# Editing a Helical Binder for a Pentatricopeptide Repeat Protein

The target is a pentatricopeptide repeat-containing protein from malvids, a group of flowering plants. Proteins of this family are built from repeated helical hairpins, and many bind RNA. The sequence used here may be one domain of the full protein.

Target sequence: MVSRGCKPDSECYFTLIYYLCKGGDFETALSVCKESMEKNWVPSFGIMKSLVNGLAKASKVEEAKELIKQVKEKFSRNVELWNEVEAALPQ

The starting design is a small helical protein of 94 residues.

Starting design: SNDLDDEEIEKLIKELLKALFNGDIKQAQSILAKLFKTHDKKVLDKLGDRASKVSSYAVKLALFLLKDISDGNPSSVINMLAIYVRIIKKKKKQ

In silico complex, binder last:
């Protein structure tokens, strides 16, 4: 019987993204988030919004917009909320 | 102060990250066990505050995980730090 606790699960990814954002490492948080989404694991809206806003503050607005596009297209959740977030990003 | 030396904790965290970079999981687990034995949240809070000024993102991440994920189960912390190290390695290679 294979132990399921030997491999990272979605909670490991979400927690890691959360603390990377809290520490200000938004570039690494984005990379981890992309791996999570490739596994069909999307972090909560709150975590994703923190990452998007962090990227924008770090002068990575294009990456923030691309992330919003990808999450809307792949998961079709919170689309209206994402439209509001995107509209508030600096241009 | 009743804490172990802040410098000793930061040194152990750097050794933990180095062990993970080298793929030495056994050493990483050993170091993490030492860190969990000495986890005083007030000490970790003080070190985290100082580290935000001078330490790398990796050290800050490890401190957050030790402080908030302190149930004595090193698997979660190891898994998260291993993911982090793997991502950092990829970015170096481009």
């Amino acid at each position: 019987m294979v132990s399921r606790g030997c491999k990272p699960d979605s909670e490991c990814y979400f927690t890691l993204i959360y603390y990377l954002c809290k520490g200000g490492d938004f570039e690494t948080a984005l990379s981890v988030c992309k791996e999570s989404m490739e596994k069909n694991w999307v972090p909560s809206f709150g975590i994703m919004k923190s990452l998007v806003n962090g990227l924008a503050k770090a002068s990575k607005v294009e990456e923030a917009k691309e992330l919003i596009k990808q999450v809307k297209e792949k998961f079709s959740r919170n689309v209206e909320l994402w439209n509001e977030v995107e509209a508030a990003l600096p241009q | 102060s009743n804490d172990l030396d802040d410098e000793e904790i930061e040194k152990l965290i750097k050794e933990l990250l180095k062990a993970l970079f080298n793929g030495d999981i056994k050493q990483a687990q050993s170091i993490l066990a030492k860190l969990f034995k000495t986890h005083d949240k007030k000490v970790l809070d003080k070190l985290g505050d100082r580290a935000s000024k001078v330490s790398s993102y990796a050290v800050k991440l490890a401190l957050f995980l030790l402080k908030d994920i302190s149930d004595g189960n090193p698997s979660s912390v190891i898994n998260m730090l291993a993911i982090y190290v793997r991502i950092i390695k990829k970015k170096k290679k481009q």

Two of its helices face the target. On helix 4, Leu61 nestles against the target's Leu16, Tyr19 and Leu20, while Phe64, Leu65 and Asp68 gather around Tyr19, with Asp68 also hydrogen-bonding to it. Nearer the start of that helix, Tyr57 and Lys60 hydrogen-bond to the target's backbone at Gly24 and Gly23. On helix 5, Met80 covers the target's Cys12 and Thr15, and Ile83 reaches Pro8, Tyr13 and Leu16. Tyr84 sits on Leu20 and Thr28, Arg86 pairs with Glu35, Ile87 lies along Ser31 and Glu35, and Lys91 hydrogen-bonds to Thr28.

All of the structures and binding effects described here were computed; none was measured. Each variant is compared with the best design so far and replaces it only if predicted to bind better. Otherwise its mutations are dropped.

## 1. Ala33Asp, Phe64Tyr and Lys91Arg

In the Ala33Asp, Phe64Tyr and Lys91Arg variant, predicted recognition of the target is about equal to that of the best design so far, so the starting design stays. Residue 33, on helix 2, has no steady target contact before or after. Tyr64 keeps Phe64's place against the target's Tyr19 and Lys22. Arg91 keeps the hydrogen bond to Thr28 and adds a salt bridge with Glu27. The similar result probably reflects how closely Tyr and Arg resemble the residues they replace.

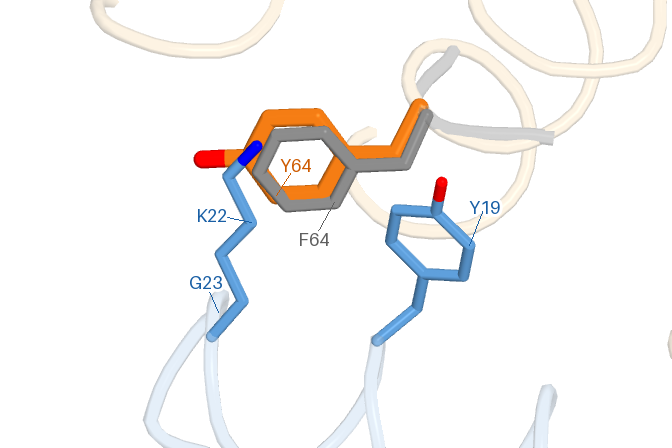
Phe64Tyr beside the target's Tyr19, Lys22 and Gly23, with the old side chain in gray, the new one in orange and target residues in blue. Here and below, any dashes link polar atoms that lie close in one sampled model; the description keeps to bonds found in a majority of the models.

## 2. Asn79Ser, Met80Thr and Lys91Arg

Swapped into the best design so far, the Asn79Ser, Met80Thr and Lys91Arg changes are predicted to impair binding to the target severely. On helix 5, Ser79 rests on the target's Pro8, where Asn79 had only brushed the surrounding loop. Thr80 touches Leu16 but gives up Met80's hold on Cys12 and Thr15, perhaps because it is shorter. Arg91 forms salt bridges with Asp25 and Glu27. Over on helix 4, Tyr57 and Lys60 lose their hydrogen bonds to the target's backbone. The mutations came together, so the blame can't be divided.

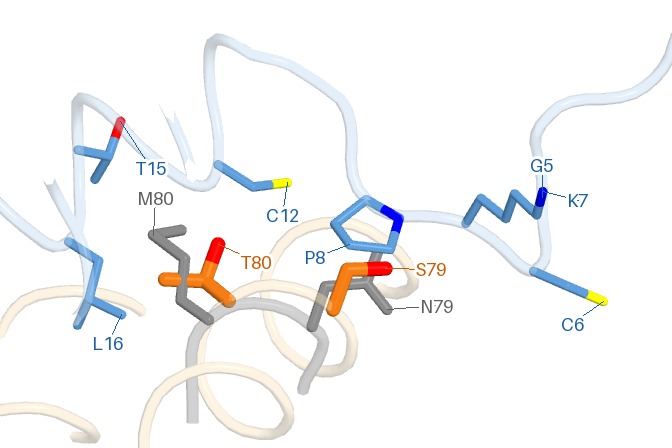
Asn79Ser and Met80Thr near the target's Gly5, Cys6, Lys7, Pro8, Cys12, Thr15 and Leu16.

## 3. Phe64Leu, Tyr84Ser and Arg86Lys

If this binder is edited by Phe64Leu, Tyr84Ser and Arg86Lys, it is predicted to bind the target far less strongly. Before the change, Phe64 covers the target's Tyr19 and Lys22, Tyr84 covers Leu20 and Thr28, and Arg86 bonds with Tyr13 and Glu35. The model can't place the edited binder reliably, so its new contacts can't be read. Two aromatic rings are gone at once, which is a likely part of the problem, although Arg86Lys may contribute too.

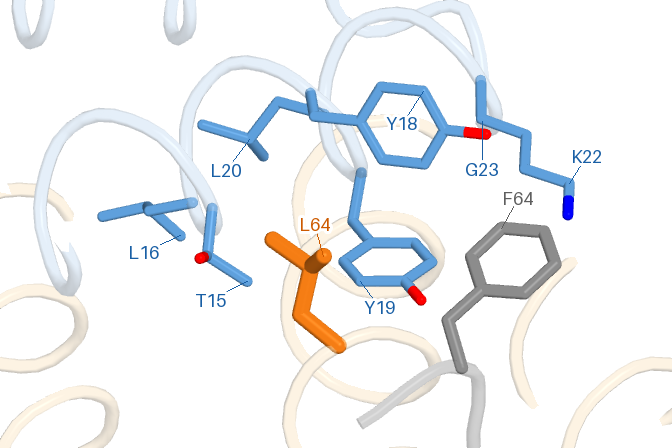
Phe64Leu, with the variant laid onto the earlier design's pose, near the target's Thr15, Leu16, Tyr18, Tyr19, Leu20, Lys22 and Gly23.

## 4. Lys60Ser, Met80Arg and Lys90Leu

What Lys60Ser, Met80Arg and Lys90Leu together do to binding is, by prediction, weaken it greatly. Lys60 had hydrogen-bonded to the target's backbone at Gly23, Met80 had covered Cys12 and Thr15, and Lys90 had only skimmed Glu35. No dependable placement emerges for the variant. Arg80 puts a charge where a greasy side chain had been, which is probably unfavorable, but the trio doesn't isolate that effect.

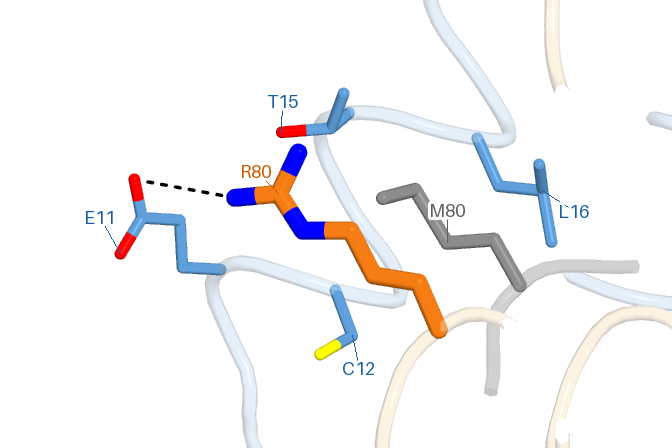
Met80Arg near the target's Glu11, Cys12, Thr15 and Leu16.

## 5. Tyr57Lys, Gly72Arg and Ile78Trp

If Tyr57Lys, Gly72Arg and Ile78Trp are made, the binder is predicted to bind the target better. All three mutations are carried forward. Lys57, on helix 4, still rests on the target's Asp25 but loses Tyr57's contact with Gly24 and the hydrogen bond to its backbone. Arg72 finds no steady partner, and Trp78, on helix 5, merely grazes Val2. Lys60 also loses its hydrogen bond to the backbone of Gly23. The contacts therefore don't explain the gain.

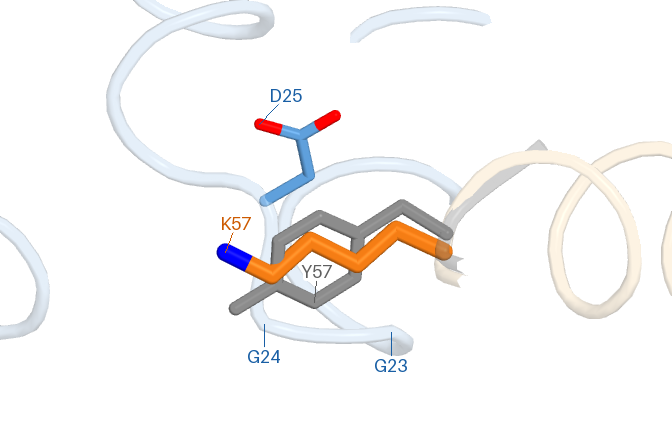
Tyr57Lys near the target's Gly23, Gly24 and Asp25.

## 6. Ala33Asp, Phe64Tyr and Asn79Ser

In the Ala33Asp, Phe64Tyr and Asn79Ser variant, predicted recognition of the target is poorer than in the best design so far. Asp33 still has no steady contact, and Tyr64 again matches Phe64 against the target's Tyr19 and Lys22. Ser79 trades Asn79's packing on Pro8 for a hydrogen bond to the backbone of Cys6. Since the first two mutations were part of a variant that held level earlier, Ser79 is the likelier culprit, though the background has changed since then.

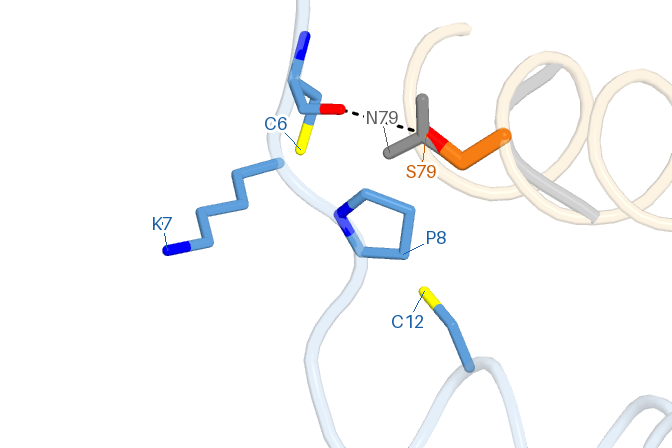
Asn79Ser near the target's Cys6, Lys7, Pro8 and Cys12.

## 7. Pro74Val, Ser75Asn and Met80Thr

Swapped into the best design so far, Pro74Val, Ser75Asn and Met80Thr are predicted to impair binding to the target severely. At the start of helix 5, residue 74 has no steady contact either way, and Asn75 skims the target's Arg4 and Gly5 much as Ser75 did. Thr80 keeps Leu16 but loses Cys12 and Thr15. Ile83 picks up Cys12, and Tyr84 picks up Leu16, without rescuing the prediction. The smaller, more polar Thr80 probably fills this spot less well than Met.

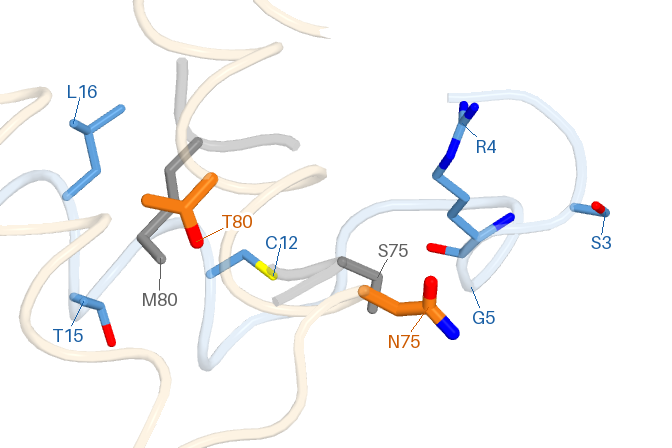
Met80Thr and Ser75Asn near the target's Ser3, Arg4, Gly5, Cys12, Thr15 and Leu16.

## 8. Lys57Ser, Ile69Thr and Ile87Asn

If this binder is edited by Lys57Ser, Ile69Thr and Ile87Asn, it is predicted to bind the target far less strongly. Ser57 now just skims the target's Asp25, and Thr69 loses Ile69's hold on Thr15 and Tyr19. Asn87 does find partners, hydrogen-bonding to Ser31 and Glu35 and resting on Val32. Elsewhere, Arg72 gains a salt bridge with Glu11, and Tyr84 reaches Leu16. These additions probably don't repay the greasy contact lost at position 69.

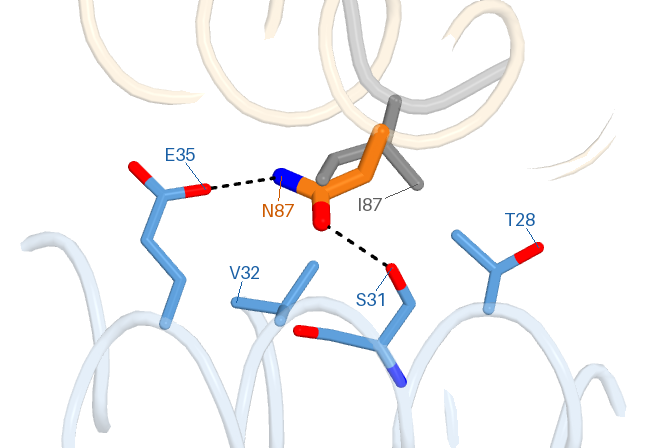
Ile87Asn near the target's Thr28, Ser31, Val32 and Glu35.

## 9. Ala33Glu, Ser75Asn and Asn79Ser

What Ala33Glu, Ser75Asn and Asn79Ser together do to binding is, by prediction, weaken it. Glu33 makes no steady contact, as with Ala33. Asn75 now settles against the target's Cys6, a firmer contact than Ser75 had. Ser79 again exchanges Pro8 for a hydrogen bond to the backbone of Cys6. The contacts show a trade rather than a clear loss, so they don't settle why this variant falls short.

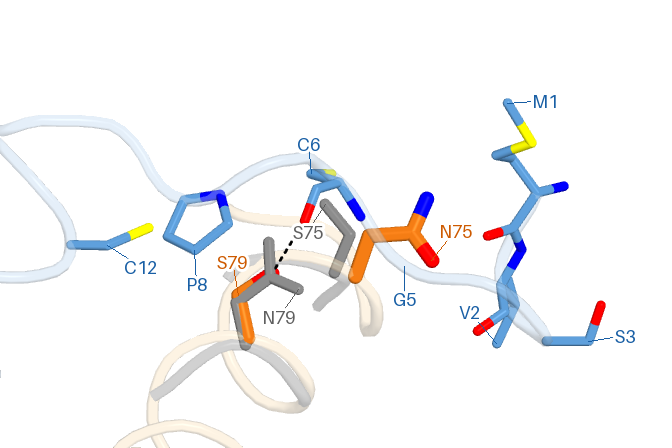
Asn79Ser and Ser75Asn near the target's Met1, Val2, Ser3, Gly5, Cys6, Pro8 and Cys12.

## 10. Leu65Phe, Ile87Leu and Ile88Thr

If Leu65Phe, Ile87Leu and Ile88Thr are made, the binder is predicted to bind the target much worse. Leu65 had rested on the target's Tyr19, Ile87 on Ser31 and Glu35, and Ile88 had barely reached Thr28. The variant gets no trustworthy placement. Phe65 and Leu87 are still greasy, so a loss of greasy character at those two positions can't be the explanation, and the contacts offer no other.

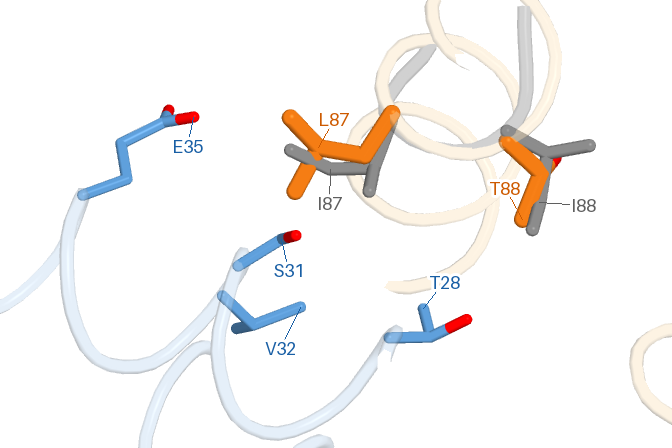
Ile87Leu and Ile88Thr near the target's Thr28, Ser31, Val32 and Glu35.

## 11. Tyr84Glu, Arg86Glu and Lys91Tyr

In the Tyr84Glu, Arg86Glu and Lys91Tyr variant, predicted recognition of the target is far poorer than in the best design so far. Tyr84 had covered the target's Leu20 and Thr28, while Arg86 and Lys91 had formed salt bridges with Glu35 and Glu27. The model is unsure where the edited side chains go. Glu86 would bring a negative charge toward the target's own Glu35, so repulsion is a likely contributor.

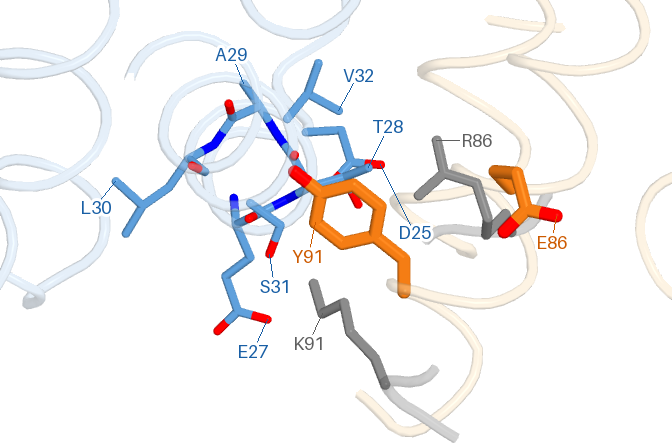
Lys91Tyr and Arg86Glu, with the variant laid onto the earlier design's pose, near the target's Asp25, Glu27, Thr28, Ala29, Leu30, Ser31 and Val32.

## 12. Lys57Arg, Pro74Ile and Met80Phe

Swapped into the best design so far, Lys57Arg, Pro74Ile and Met80Phe are predicted to impair binding to the target severely. Lys57 had rested on the target's Asp25, and Met80 on Cys12, Thr15 and Leu16, while Pro74 had no steady contact. The new pose is too uncertain to read. Arg57 keeps the positive charge, so the bulkier, stiffer Phe80 is a more plausible source of trouble, though not a proven one.

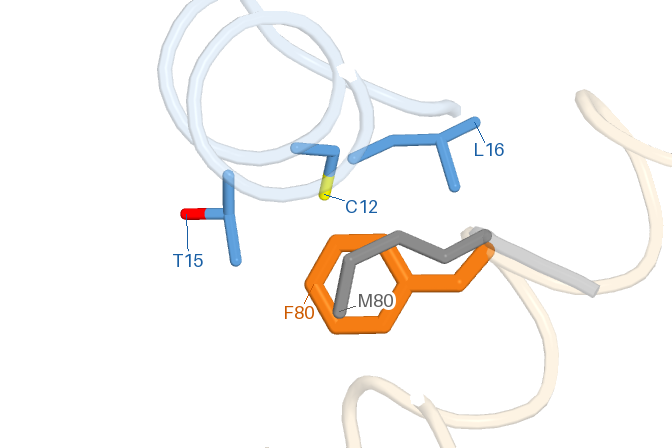
Met80Phe near the target's Cys12, Thr15 and Leu16.

## 13. Lys60Arg, Leu61Arg and Tyr84Phe

If this binder is edited by Lys60Arg, Leu61Arg and Tyr84Phe, it is predicted to bind the target far less strongly. Lys60 had only grazed the target's Gly23, whereas Leu61 had been wedged against Leu16, Tyr19 and Leu20, and Tyr84 against Leu20 and Thr28. The variant's pose is not reliable. Arg61 sets a charge among greasy and aromatic target residues, which probably hurts.

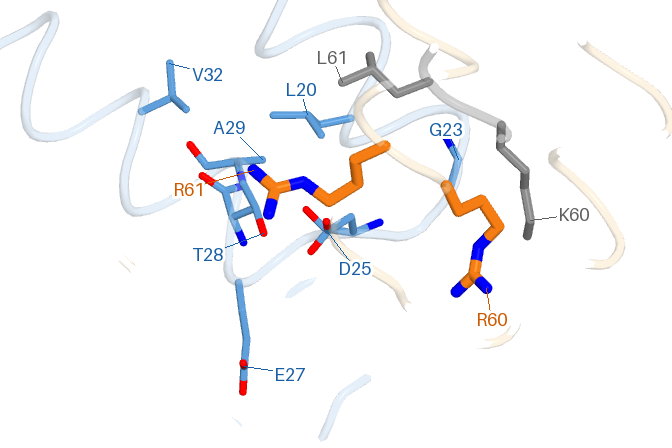
Leu61Arg and Lys60Arg, with the variant laid onto the earlier design's pose, near the target's Leu20, Gly23, Asp25, Glu27, Thr28, Ala29 and Val32.

## 14. Ile25Phe, Phe64Leu and Met80Leu

What Ile25Phe, Phe64Leu and Met80Leu together do to binding is, by prediction, weaken it greatly. Residue 25, on helix 2, has no steady contact before or after. Leu80 keeps Met80's contacts with the target's Cys12, Thr15 and Leu16. Leu64, however, just skims Tyr19 and Gly23, likely because it has no aromatic ring to lay against them. Asn79 also loses Pro8. Asp68 gains a salt bridge with Lys22, Tyr84 gains Leu16 and Ile87 gains Val32, yet the prediction still falls.

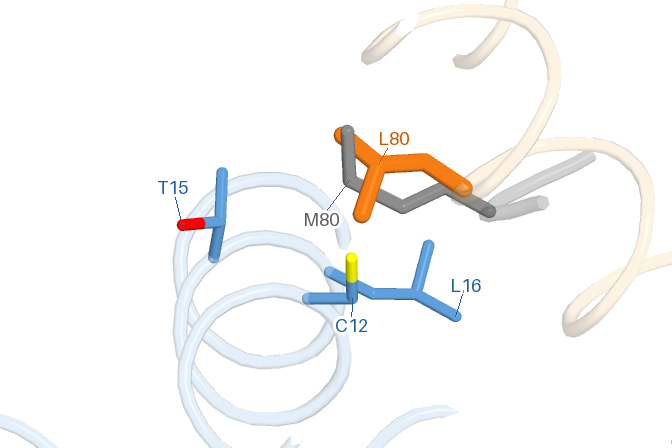
Met80Leu near the target's Cys12, Thr15 and Leu16.

## 15. Phe64Asp, Asp68Gly and Arg86Ile

If Phe64Asp, Asp68Gly and Arg86Ile are made, the binder is predicted to bind the target much worse. Asp64 and Gly68 both do little more than brush the target's Tyr19, and the hydrogen bond from Asp68 is gone. Ile86 has no steady contact where Arg86 had paired with Glu35. Ile87 gains Val32. An uncharged Ile can't replace that salt bridge, which probably adds to the losses around Tyr19.

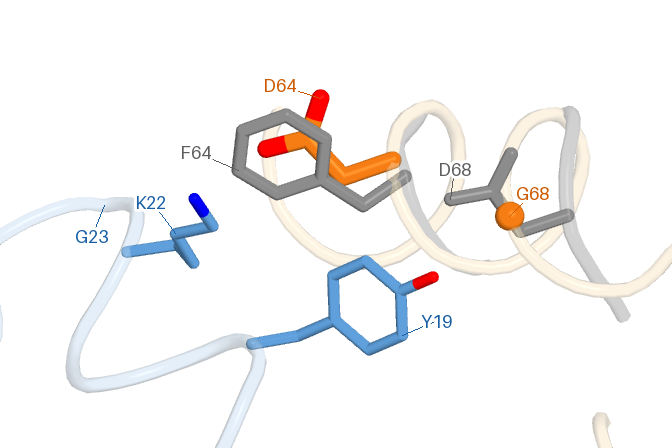
Phe64Asp and Asp68Gly near the target's Tyr19, Lys22 and Gly23.

## 16. Gln29Phe, Ser75Thr and Lys91Thr

In the Gln29Phe, Ser75Thr and Lys91Thr variant, predicted recognition of the target is far poorer than in the best design so far. Gln29, on helix 2, had just reached the target's Arg4, and Phe29 has no steady contact. Thr75 still skims Gly5. Near the end of helix 5, Thr91 loses the salt bridge with Glu27 and only grazes Ser31, while Ile87 gains Val32. The missing positive charge at position 91 is a likely factor.

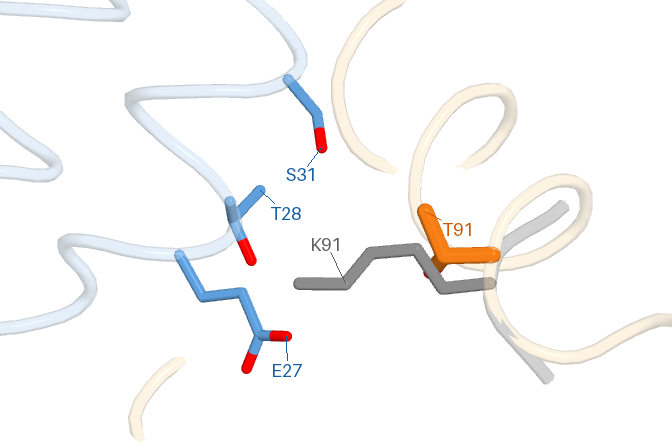
Lys91Thr near the target's Glu27, Thr28 and Ser31.

## 17. Ala33Asp, Lys57Ser and Ser76Met

Swapped into the best design so far, Ala33Asp, Lys57Ser and Ser76Met are predicted to boost binding to the target. All three are carried forward, joining Arg72 and Trp78. Asp33 still has no steady contact, and Ser57 continues to rest on the target's Asp25. The visible change is on helix 5, where Ser76 had barely met Cys12 and Met76 now lies against Glu11, Cys12 and Thr15. This longer, greasier side chain probably helps, though the trio doesn't isolate it.

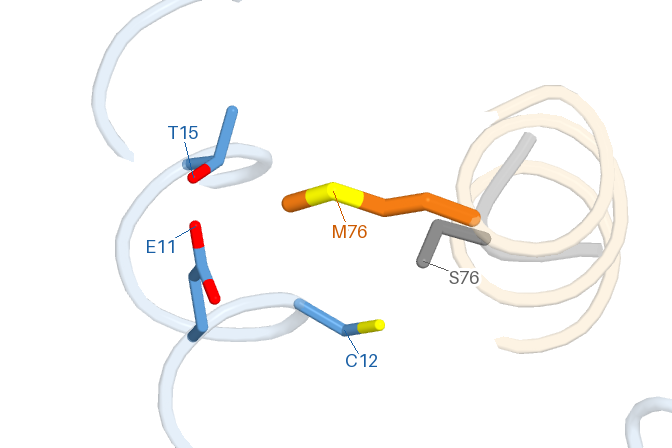
Ser76Met near the target's Glu11, Cys12 and Thr15.

## 18. Leu65Met, Asp68Asn and Ile69Leu

If this binder is edited by Leu65Met, Asp68Asn and Ile69Leu, it is predicted to bind the target far less strongly. All three positions lie on helix 4 and had met the target's Tyr19, with Asp68 hydrogen-bonding to it. None of the replacements keeps a steady contact. Ser57 also loses Asp25, and Phe64 loses Lys22. Because the losses spread along the helix, the whole helix probably sits differently, and no single mutation can be blamed.

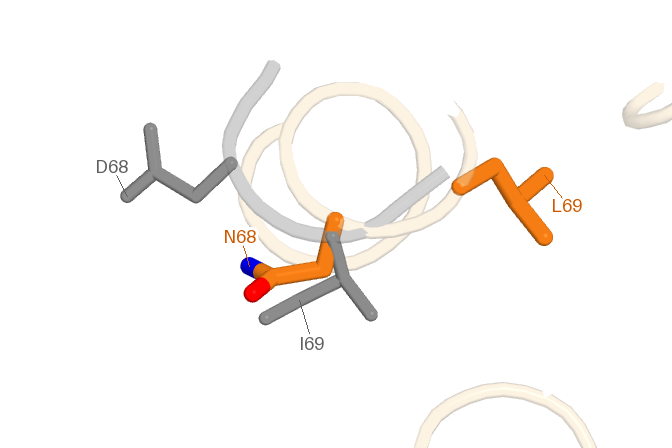
Asp68Asn and Ile69Leu, with the old binder laid onto the new pose; no target residue is close enough to be drawn.

## The best design

The overall best is the variant with Ala33Asp, Tyr57Ser, Gly72Arg, Ser76Met and Ile78Trp. It is predicted to bind far better than the starting design, with a confidently modelled interface.

Final design: SNDLDDEEIEKLIKELLKALFNGDIKQAQSILDKLFKTHDKKVLDKLGDRASKVSSSAVKLALFLLKDISDRNPSMVWNMLAIYVRIIKKKKKQ

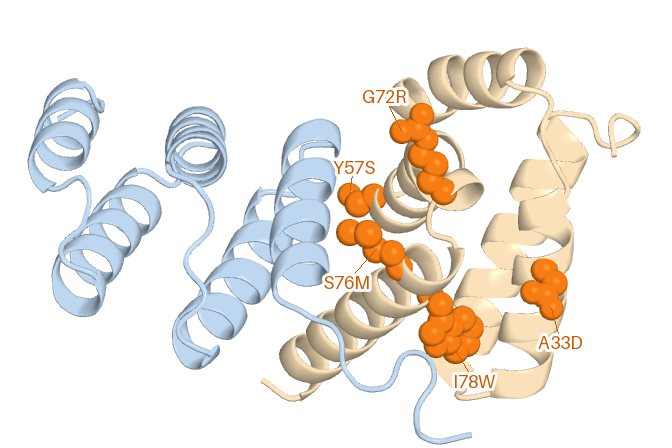
The whole final complex, with the target in pale blue, the binder in pale orange and the side chains that differ from the start as orange spheres.

## What this target wants from a binder

The predictions favor a greasy helix 4 centered on the target's Tyr19, with Leu61, Leu65 and Ile69 kept as they are. Position 64 favors an aromatic: Tyr appeared in a variant that held level, while Leu and Asp appeared only in much weaker ones. Asp68 suits Tyr19 as a hydrogen-bonding partner, and variants with Gly or Asn there fell sharply.

On helix 5, the predictions favor Met at positions 76 and 80, against the target's Cys12 and Thr15. Thr, Arg, Phe and Leu at position 80 all came in much weaker variants, even though Leu kept the contacts. Tyr84 and Ile87 are also best left alone, as is Asn79, whose change to Ser never came with a gain. Ile83 was never altered, so its importance rests on its contacts alone.

Charge matters at the far end of helix 5. Arg86 faces the target's Glu35, and Lys, Glu and Ile there all came in much weaker variants. Position 91 favors a positive charge near Glu27. Position 57 is more forgiving, since Lys and Ser each appear in an improved design.

What to avoid is charge in the greasy patches, negative charge facing the target's acids, and loss of the aromatic ring at position 64. Most of these mutations were tested in groups, so each lesson is a lead to test singly, not a settled rule.